# Designing a nanobody against ComFB

The target is the bacterial competence protein ComFB.

Target sequence: MMRFDSIHNYYETLVVRELIQTFVEDIRDMDEDYLQDIVCIALNMLPSRYVRHDVDMAFFLTTNERIEMDKAVADAVIKAKKHVDEQYDEDDGANRANTF

Starting nanobody, numbered sequentially along the chain: QVQLVESGGGLVQAGGSLRLSCAASGRTFSILTMGWFRQAPGKEREIVGAIDVLGHFTYYADSVRGRVTISRDYAQNTVYLQMNSLKPEDTAVYYCAAYNDVFHTEEELLEAEYYWGQGTQVTVSS

Predicted starting complex, target first:
């Protein structure tokens, strides 16, 4: 029986790396739903790069391709974080208003 | 700092199987790659394989390909090495390794500066 569960978008790994490098020590105390929302929004801003996880070293990127992908990921994560932060601030504001 | 502790090593007959475990502790949030290396007596340390933070991308050295599987348990910050069809040539000290970046190529894995465990002995008898 053929299996397809080995196919993944390589940008998933790059977005997670960007989050960890952006938040550093703070990430360990951050809410998982918040982080997952950022990942989803960032991925939806990025093109697709599907690969098989079991194709060792067949996945090849030139230095220039890697630089361009890293830049696109950084930009997407910044925009995604801004979007999620605006949603969280709006929700907090609504909750505070309800405490009157 | 990251601390790595290996377990599961031992003596096994050729054709047998072992499962090695590596538990990570400390500043594990920044670890994006985990892997296994081994060093036989009189030889240089060599990579066995690696796995990324999501468990989506793996690397296996040619000498073990098809006989080993690397997996992660993210909740417990643990990486496993399942070894099957073991050969006397697999006799070595096996080291868990952790790295704070991703990998794309074998060269990147070999050139990385890892956090290292203390090692666990695997001995495969004829």
């Amino acid at each position: 029986m053929m299996r397809f569960d080995s196919i993944h978008n390589y940008y998933e790994t790059l977005v997670v790396r960007e989050l960890i490098q952006t938040f550093v020590e703070d990430i360990r105390d951050m809410d998982e739903d918040y982080l997952q929302d950022i990942v989803c929004i960032a991925l939806n801003m990025l093109p697709s790069r599907y690969v098989r996880h079991d194709v060792d070293m067949a996945f090849f990127l030139t230095t220039n391709e890697r630089i361009e992908m890293d830049k696109a990921v950084a930009d997407a994560v910044i925009k995604a974080k801004k979007h999620v932060d605006e949603q969280y601030d709006e929700d907090d504001g609504a909750n505070r208003a309800n405490t009157f | 700092q990251v601390q790595l502790v290996e377990s599961g090593g031992g003596l096994v007959q050729a054709g047998g199987s072992l499962r090695l475990s590596c538990a990570a502790s400390g500043r594990t949030f920044s670890i994006l790659t985990m892997g296994w290396f081994r060093q036989a007596p009189g030889k240089e340390r060599e990579i066995v394989g690696a796995i990324d933070v999501l468990g989506h991308f793996t690397y296996y050295a040619d000498s073990v390909r098809g006989r080993v599987t690397i997996s992660r348990d993210y909740a417990q910050n643990t990486v496993y090495l399942q070894m099957n069809s073991l050969k006397p040539e697999d006799t070595a000290v096996y080291y868990c390794a952790a790295y704070n970046d991703v990998f794309h190529t074998e060269e990147e894995l070999l050139e990385a500066e890892y956090y290292w465990g203390q090692g666990t002995q695997v001995t495969v008898s004829s």

All structures and changes in binding described here are computed predictions, and none has been confirmed by measurement.

1. Problem: What happens when the starting nanobody takes R27N and L32N in CDR1, plus T58A in CDR2? Solution: The predicted effect is strongly negative, so the starting design remains the current lead. Binder R27 originally forms a salt bridge with target E25, and binder L32 rests against target R17 and I20. Asparagine supplies neither the charge nor the hydrophobic surface, but the variant has no reliable pose and no single substitution can be blamed.

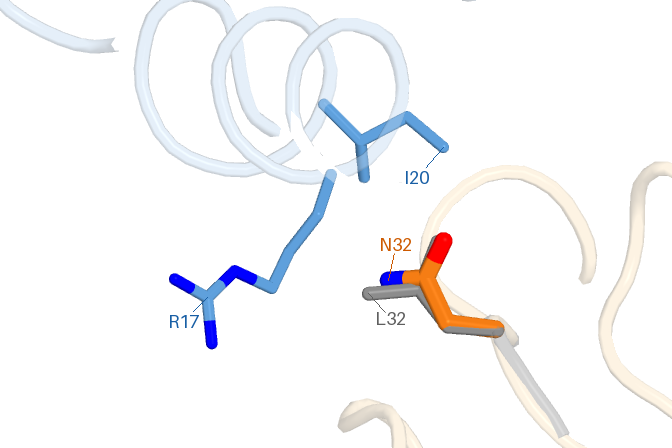
L32N overlaid on the earlier pose, with the old side chain gray, the new one orange, and target R17 and I20 blue. The close-ups each come from a single predicted structure, whose polar contacts are dashed; the text goes by what most predictions agree on, which may be fewer bonds.

2. Problem: How does D101V in CDR3 fare? Solution: It is expected to reduce affinity sharply. Binder D101 pairs with the positive charge of target R17, which valine cannot do. Losing that salt bridge probably explains why the model finds no convincing binding mode.

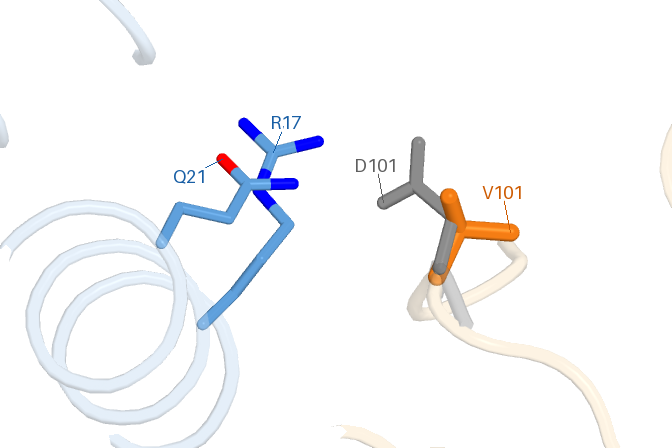
D101V overlaid on the earlier pose, beside target R17 and Q21.

3. Problem: What does L32I in CDR1 do? Solution: It is favored by the calculation and becomes the current lead. Isoleucine touches target R17 and I20 just as leucine does, so its different branching may act by adjusting the surrounding fit. Binder D101 and the backbone of binder N100 gain hydrogen bonds to target Q21, although binder H104 loses target Y10.

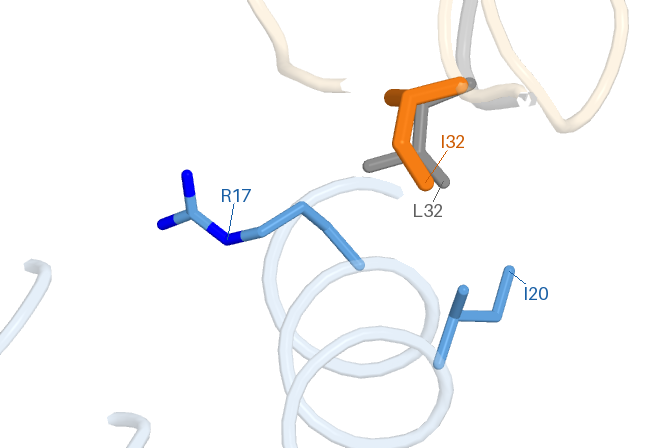
L32I beside target R17 and I20.

4. Problem: What follows from F57E and Y59F in CDR2, with N100I in CDR3? Solution: The design scores far below the current lead. Beforehand, binder F57 and Y59 lie against target M57 and F59 respectively, and binder N100 bonds to target Q21 through its backbone. A charge at a hydrophobic contact could be costly, but the variant's placement is too uncertain to tell.

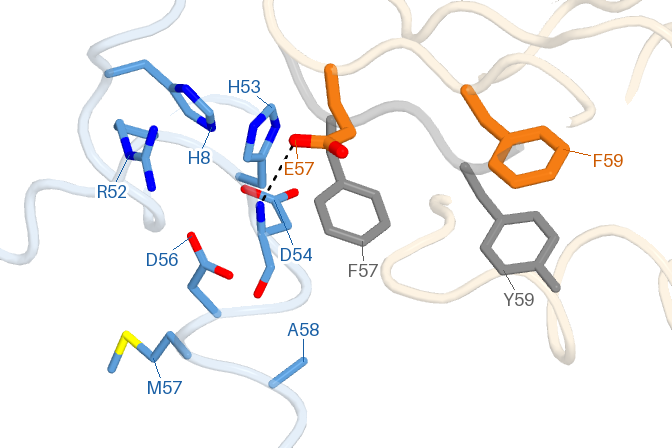
F57E and Y59F near target H8, R52, H53, D54 and M57.

5. Problem: How do F29L, D52L and T105S, one in each CDR, perform together? Solution: They are expected to hurt badly, and no dependable pose emerges. In the current lead, binder F29 covers target V24, I27 and R28, binder D52 hydrogen-bonds to target T13, and binder T105 only grazes target F59. The leucines remove an aromatic ring and a hydrogen-bond acceptor, and either loss could matter.

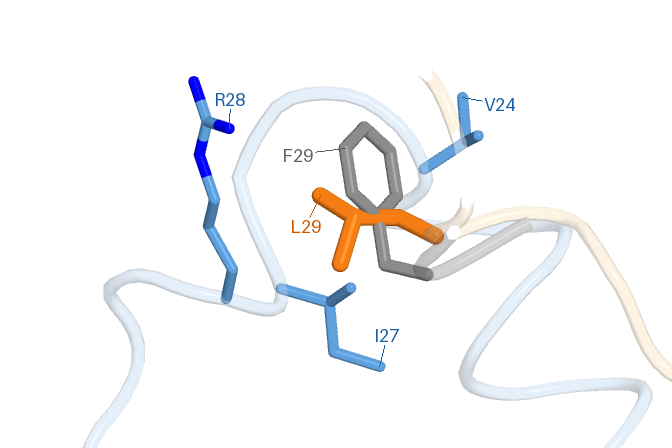
F29L overlaid on the earlier pose, beside target V24, I27 and R28.

6. Problem: What is the effect of H104W, T105S and E107A in CDR3? Solution: The predicted effect is positive, and all three enter the current lead. Where histidine touches only target R66, tryptophan spreads across target Y10, L14, F59, L61, R66 and M69. The backbone of binder F103 also gains a hydrogen bond to target Y10. Binder position 105 stays marginal and 107 makes no lasting contact, so the large ring on this mostly hydrophobic patch is the likeliest cause, though it is not tested alone.

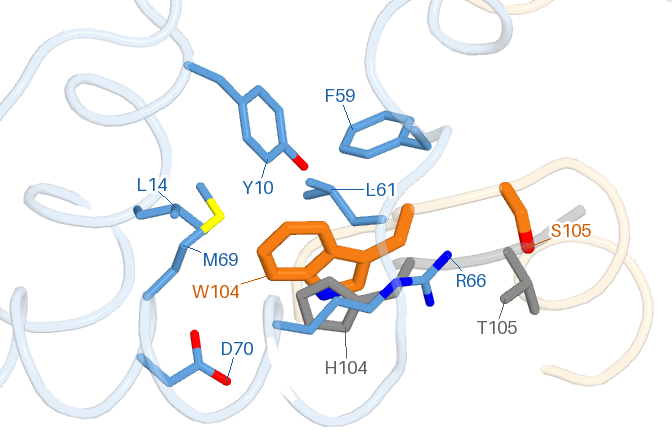
H104W and T105S among target Y10, L14, F59, L61, R66 and M69.

7. Problem: What comes of L54I in CDR2, with D101E and F103Y in CDR3? Solution: The calculation strongly disfavors the set and cannot place the nanobody reliably. In the current lead, binder L54 meets target E12 and V16, binder D101 pairs with target R17, and binder F103 contacts target Y10 and V55. Each substitution is chemically conservative, and the contacts do not explain so large a drop.

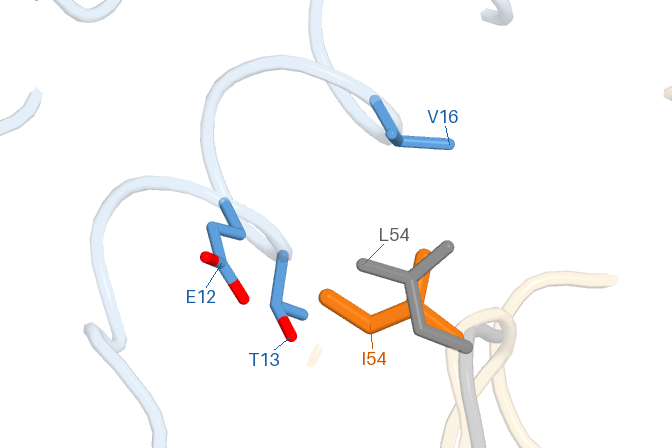
L54I overlaid on the earlier pose, beside target E12, T13 and V16.

8. Problem: How does the design respond to F57I in CDR2? Solution: This substitution is expected to enhance affinity and joins the current lead. Phenylalanine touches target H8, Y10, T13, V51, R52 and H53. Isoleucine keeps only H53 of these, but forms a backbone-to-backbone hydrogen bond with target D54, which binder T58 now also engages. The smaller side chain seems to let CDR2 settle against the target's backbone, a fit apparently worth more than the ring's broad contact.

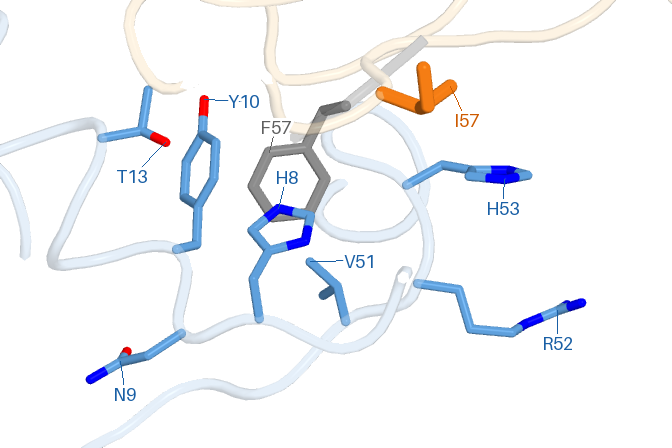
F57I near target H8, Y10, T13, V51, R52 and H53.

9. Problem: What do F29Y in CDR1 and V102E and W104Y in CDR3 bring? Solution: The predicted effect is strongly negative, with no trustworthy pose. Binder V102 normally lies against target L14 and R17, near the patch that binder W104 covers, while binder F29 meets target V24, E25 and R28. A charge and a smaller ring may spoil the hydrophobic fit around target L14, but the three effects cannot be separated.

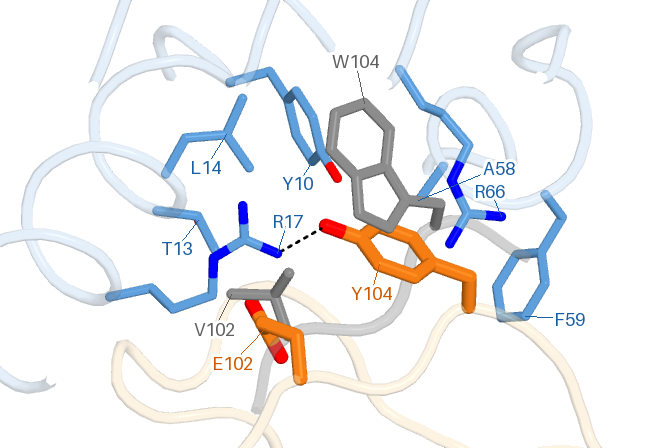
W104Y and V102E near target Y10, L14, R17 and R66.

10. Problem: What is the result of S30I in CDR1? Solution: The design scores about level with the current lead and is not adopted. Serine and isoleucine both merely brush target I20, so the extra hydrophobic surface appears to find little to cover.

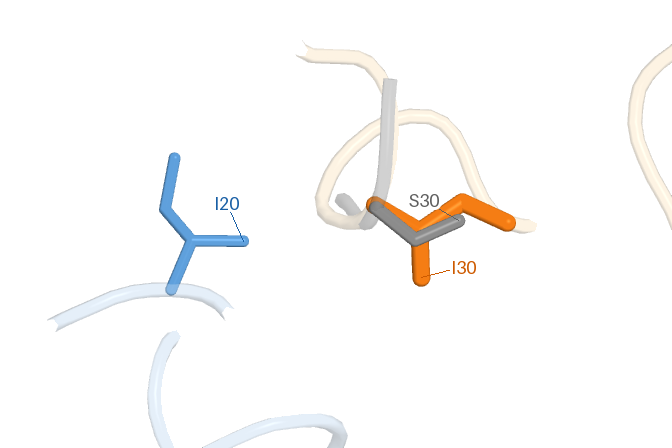
S30I beside target I20.

11. Problem: What is the result of S30T in CDR1? Solution: The predicted effect is roughly neutral, and serine stays. Threonine likewise only skims target I20, and an added contact between binder F29 and target I27 brings no clear benefit. Binder position 30 seems peripheral.

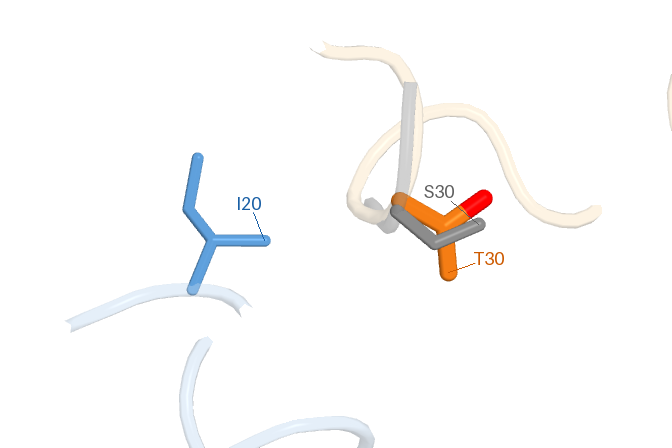
S30T beside target I20.

12. Problem: How do L54F and T58S in CDR2 combine with F103L in CDR3? Solution: They are expected to hurt. Binder F54 still meets target E12 and V16, binder S58 keeps the hydrogen bonds to target D54 and V55, and binder L103 retains the backbone bond to target Y10. With these partners preserved, the contacts leave the decline unexplained.

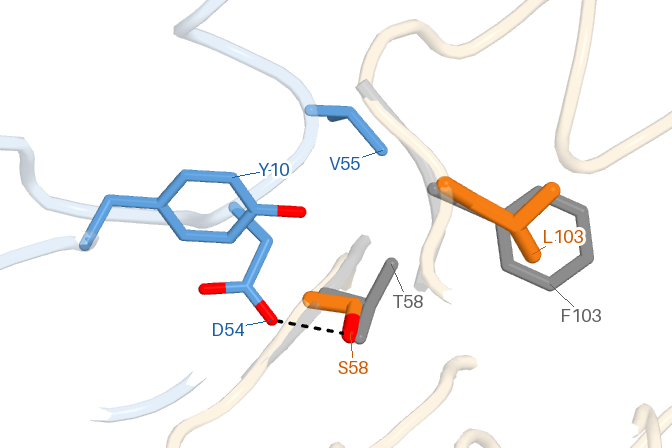
T58S and F103L with target Y10, D54 and V55.

13. Problem: What happens with F29W in CDR1, plus D101N and F103M in CDR3? Solution: Affinity is expected to fall steeply. Binder W29 trades target V24 for I27, and binder N101 offers target R17 a hydrogen bond in place of a salt bridge. Binder M103 keeps the backbone bond to target Y10, but binder I57 and T58 each lose a hydrogen bond to target D54. The missing charge and the loosened CDR2 are both plausible contributors.

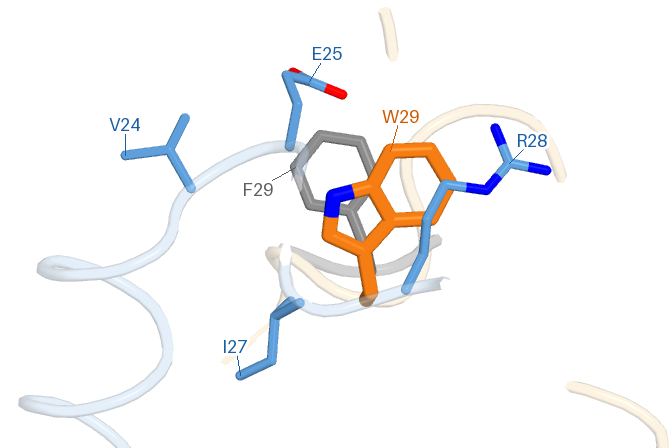
F29W near target V24, E25, I27 and R28.

14. Problem: Where does T58N in CDR2 leave the design? Solution: It scores below the current lead. Threonine nestles against target D54, hydrogen-bonds to it, and pairs its backbone with those of target D54 and V55. Asparagine retains a hydrogen bond to target D54, but backbone pairing disappears at both binder positions 57 and 58. Since serine preserves that pairing in design 12, a short hydroxyl side chain may suit the geometry.

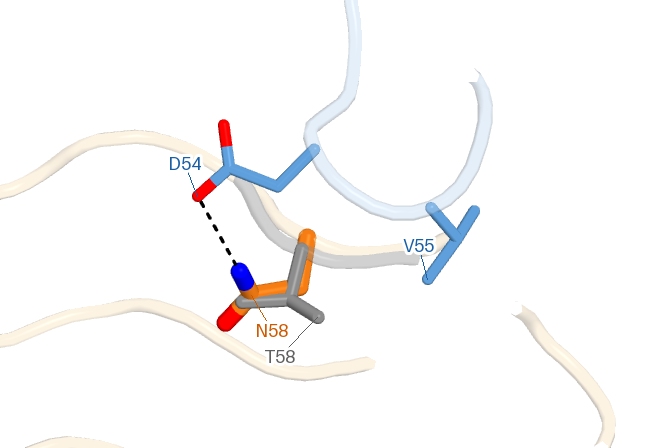
T58N beside target D54 and V55.

15. Problem: What do I57F in CDR2 and W104H and S105T in CDR3 do together? Solution: These returns to the starting residues are heavily disfavored by the calculation. Binder H104 hydrogen-bonds to target Y10 but lacks tryptophan's contacts with target L14, M57 and M69 and its backbone bond to target A58, which binder T105 now touches. Binder F57 regains broad contact while losing its backbone bond to target D54. The result agrees with designs 6 and 8 without isolating any substitution.

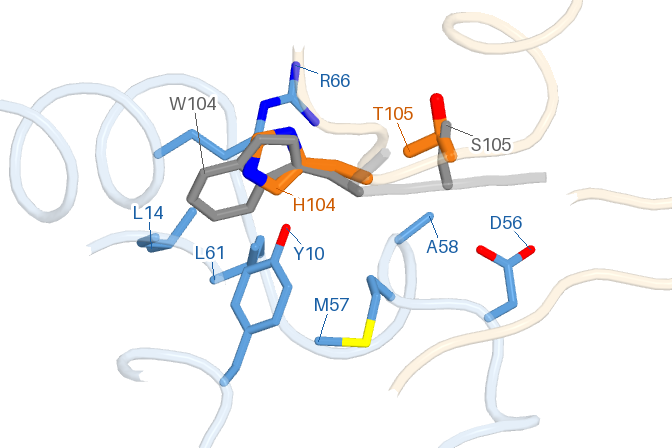
W104H and S105T near target Y10, L14, M57, A58, L61 and R66.

16. Problem: How does V102I in CDR3 fare? Solution: The predicted effect is negative. Valine contacts target L14 and R17, whereas isoleucine keeps only R17. Binder F103 loses its backbone bond to target Y10, and binder W104 loses target Y10 and M57. One extra carbon may be enough to push these neighbors out of position.

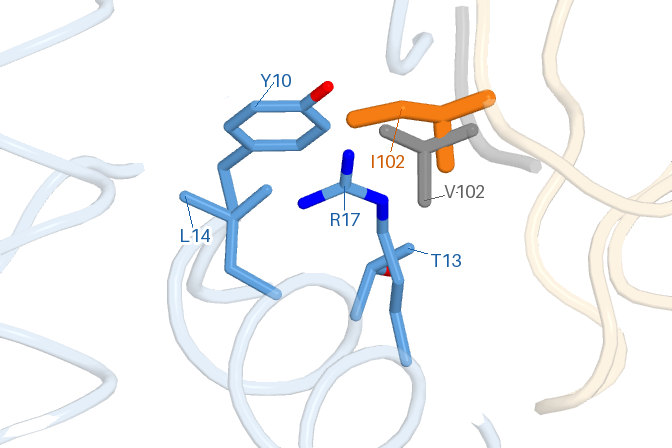
V102I among target Y10, T13, L14 and R17.

17. Problem: What does D101E in CDR3 do by itself? Solution: It is expected to reduce affinity. Glutamate preserves the salt bridge to target R17, lies against that residue and adds a hydrogen bond to target Q21, so the contacts do not account for the loss. The longer, more flexible side chain may cost more to hold in place.

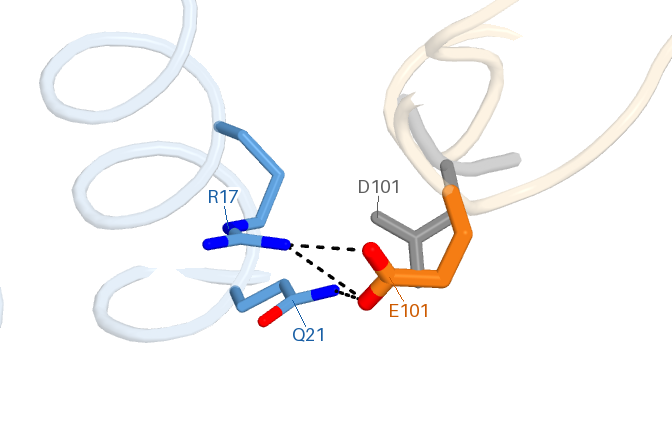
D101E beside target R17 and Q21.

18. Problem: What follows from H56S in CDR2? Solution: The design scores far below the current lead. Serine touches target H8 as histidine does, but binder I57 loses its backbone bond to target D54, and binder F29 loses target R28. The histidine ring may help seat the nanobody, although the local contact reveals little.

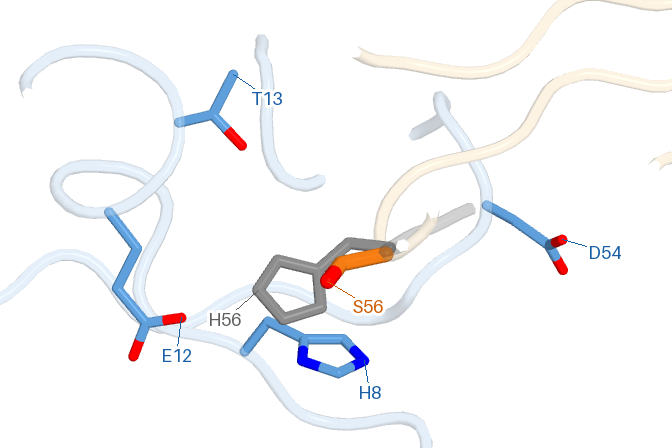
H56S near target H8, E12, T13 and D54.

19. Problem: What is the effect of I32E in CDR1? Solution: It is expected to hurt greatly. Isoleucine leans on target R17, while glutamate makes no stable contact despite its complementary charge. This position probably meets the hydrocarbon stem of the arginine, which would favor a nonpolar partner.

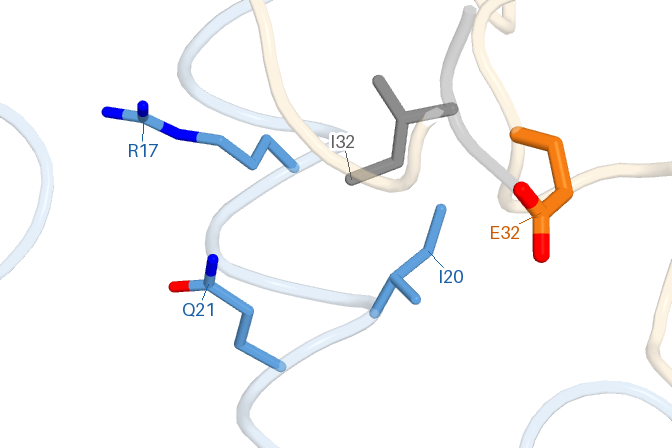
I32E near target R17, I20 and Q21.

The best overall is design 8, which carries L32I, F57I, H104W, T105S and E107A. It scores far above the starting nanobody, and its interface is predicted with confidence.

Final sequence: QVQLVESGGGLVQAGGSLRLSCAASGRTFSIITMGWFRQAPGKEREIVGAIDVLGHITYYADSVRGRVTISRDYAQNTVYLQMNSLKPEDTAVYYCAAYNDVFWSEAELLEAEYYWGQGTQVTVSS

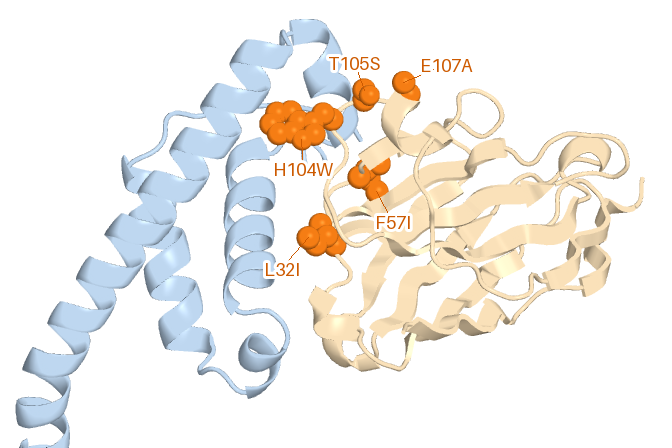
The final complex, with the target pale blue, the binder pale orange and the side chains that differ from the start as orange spheres.

In CDR3, the predictions favor a large aromatic side chain at binder position 104, where tryptophan covers target Y10, L14, M57, L61, R66 and M69, while binder E108 forms a salt bridge with the same arginine. Around target R17, they favor a short acid at binder 101, a compact valine at 102 and a hydrophobic isoleucine at 32.

In CDR2, they favor binder I57 and T58, which pair with the backbone of target D54 and V55, along with histidine at binder 56. The best design also retains binder D52 bonded to target T13, binder V53 and L54 against target V16, and binder F29 against target V24, E25 and R28, though none of these is tested alone.

The calculations argue against removing or lengthening the acid at binder 101, placing an acid at 32, enlarging 102, shrinking 56 to serine or disturbing the CDR2 backbone pairing. Binder position 30 tolerates both substitutions tried, with no predicted gain.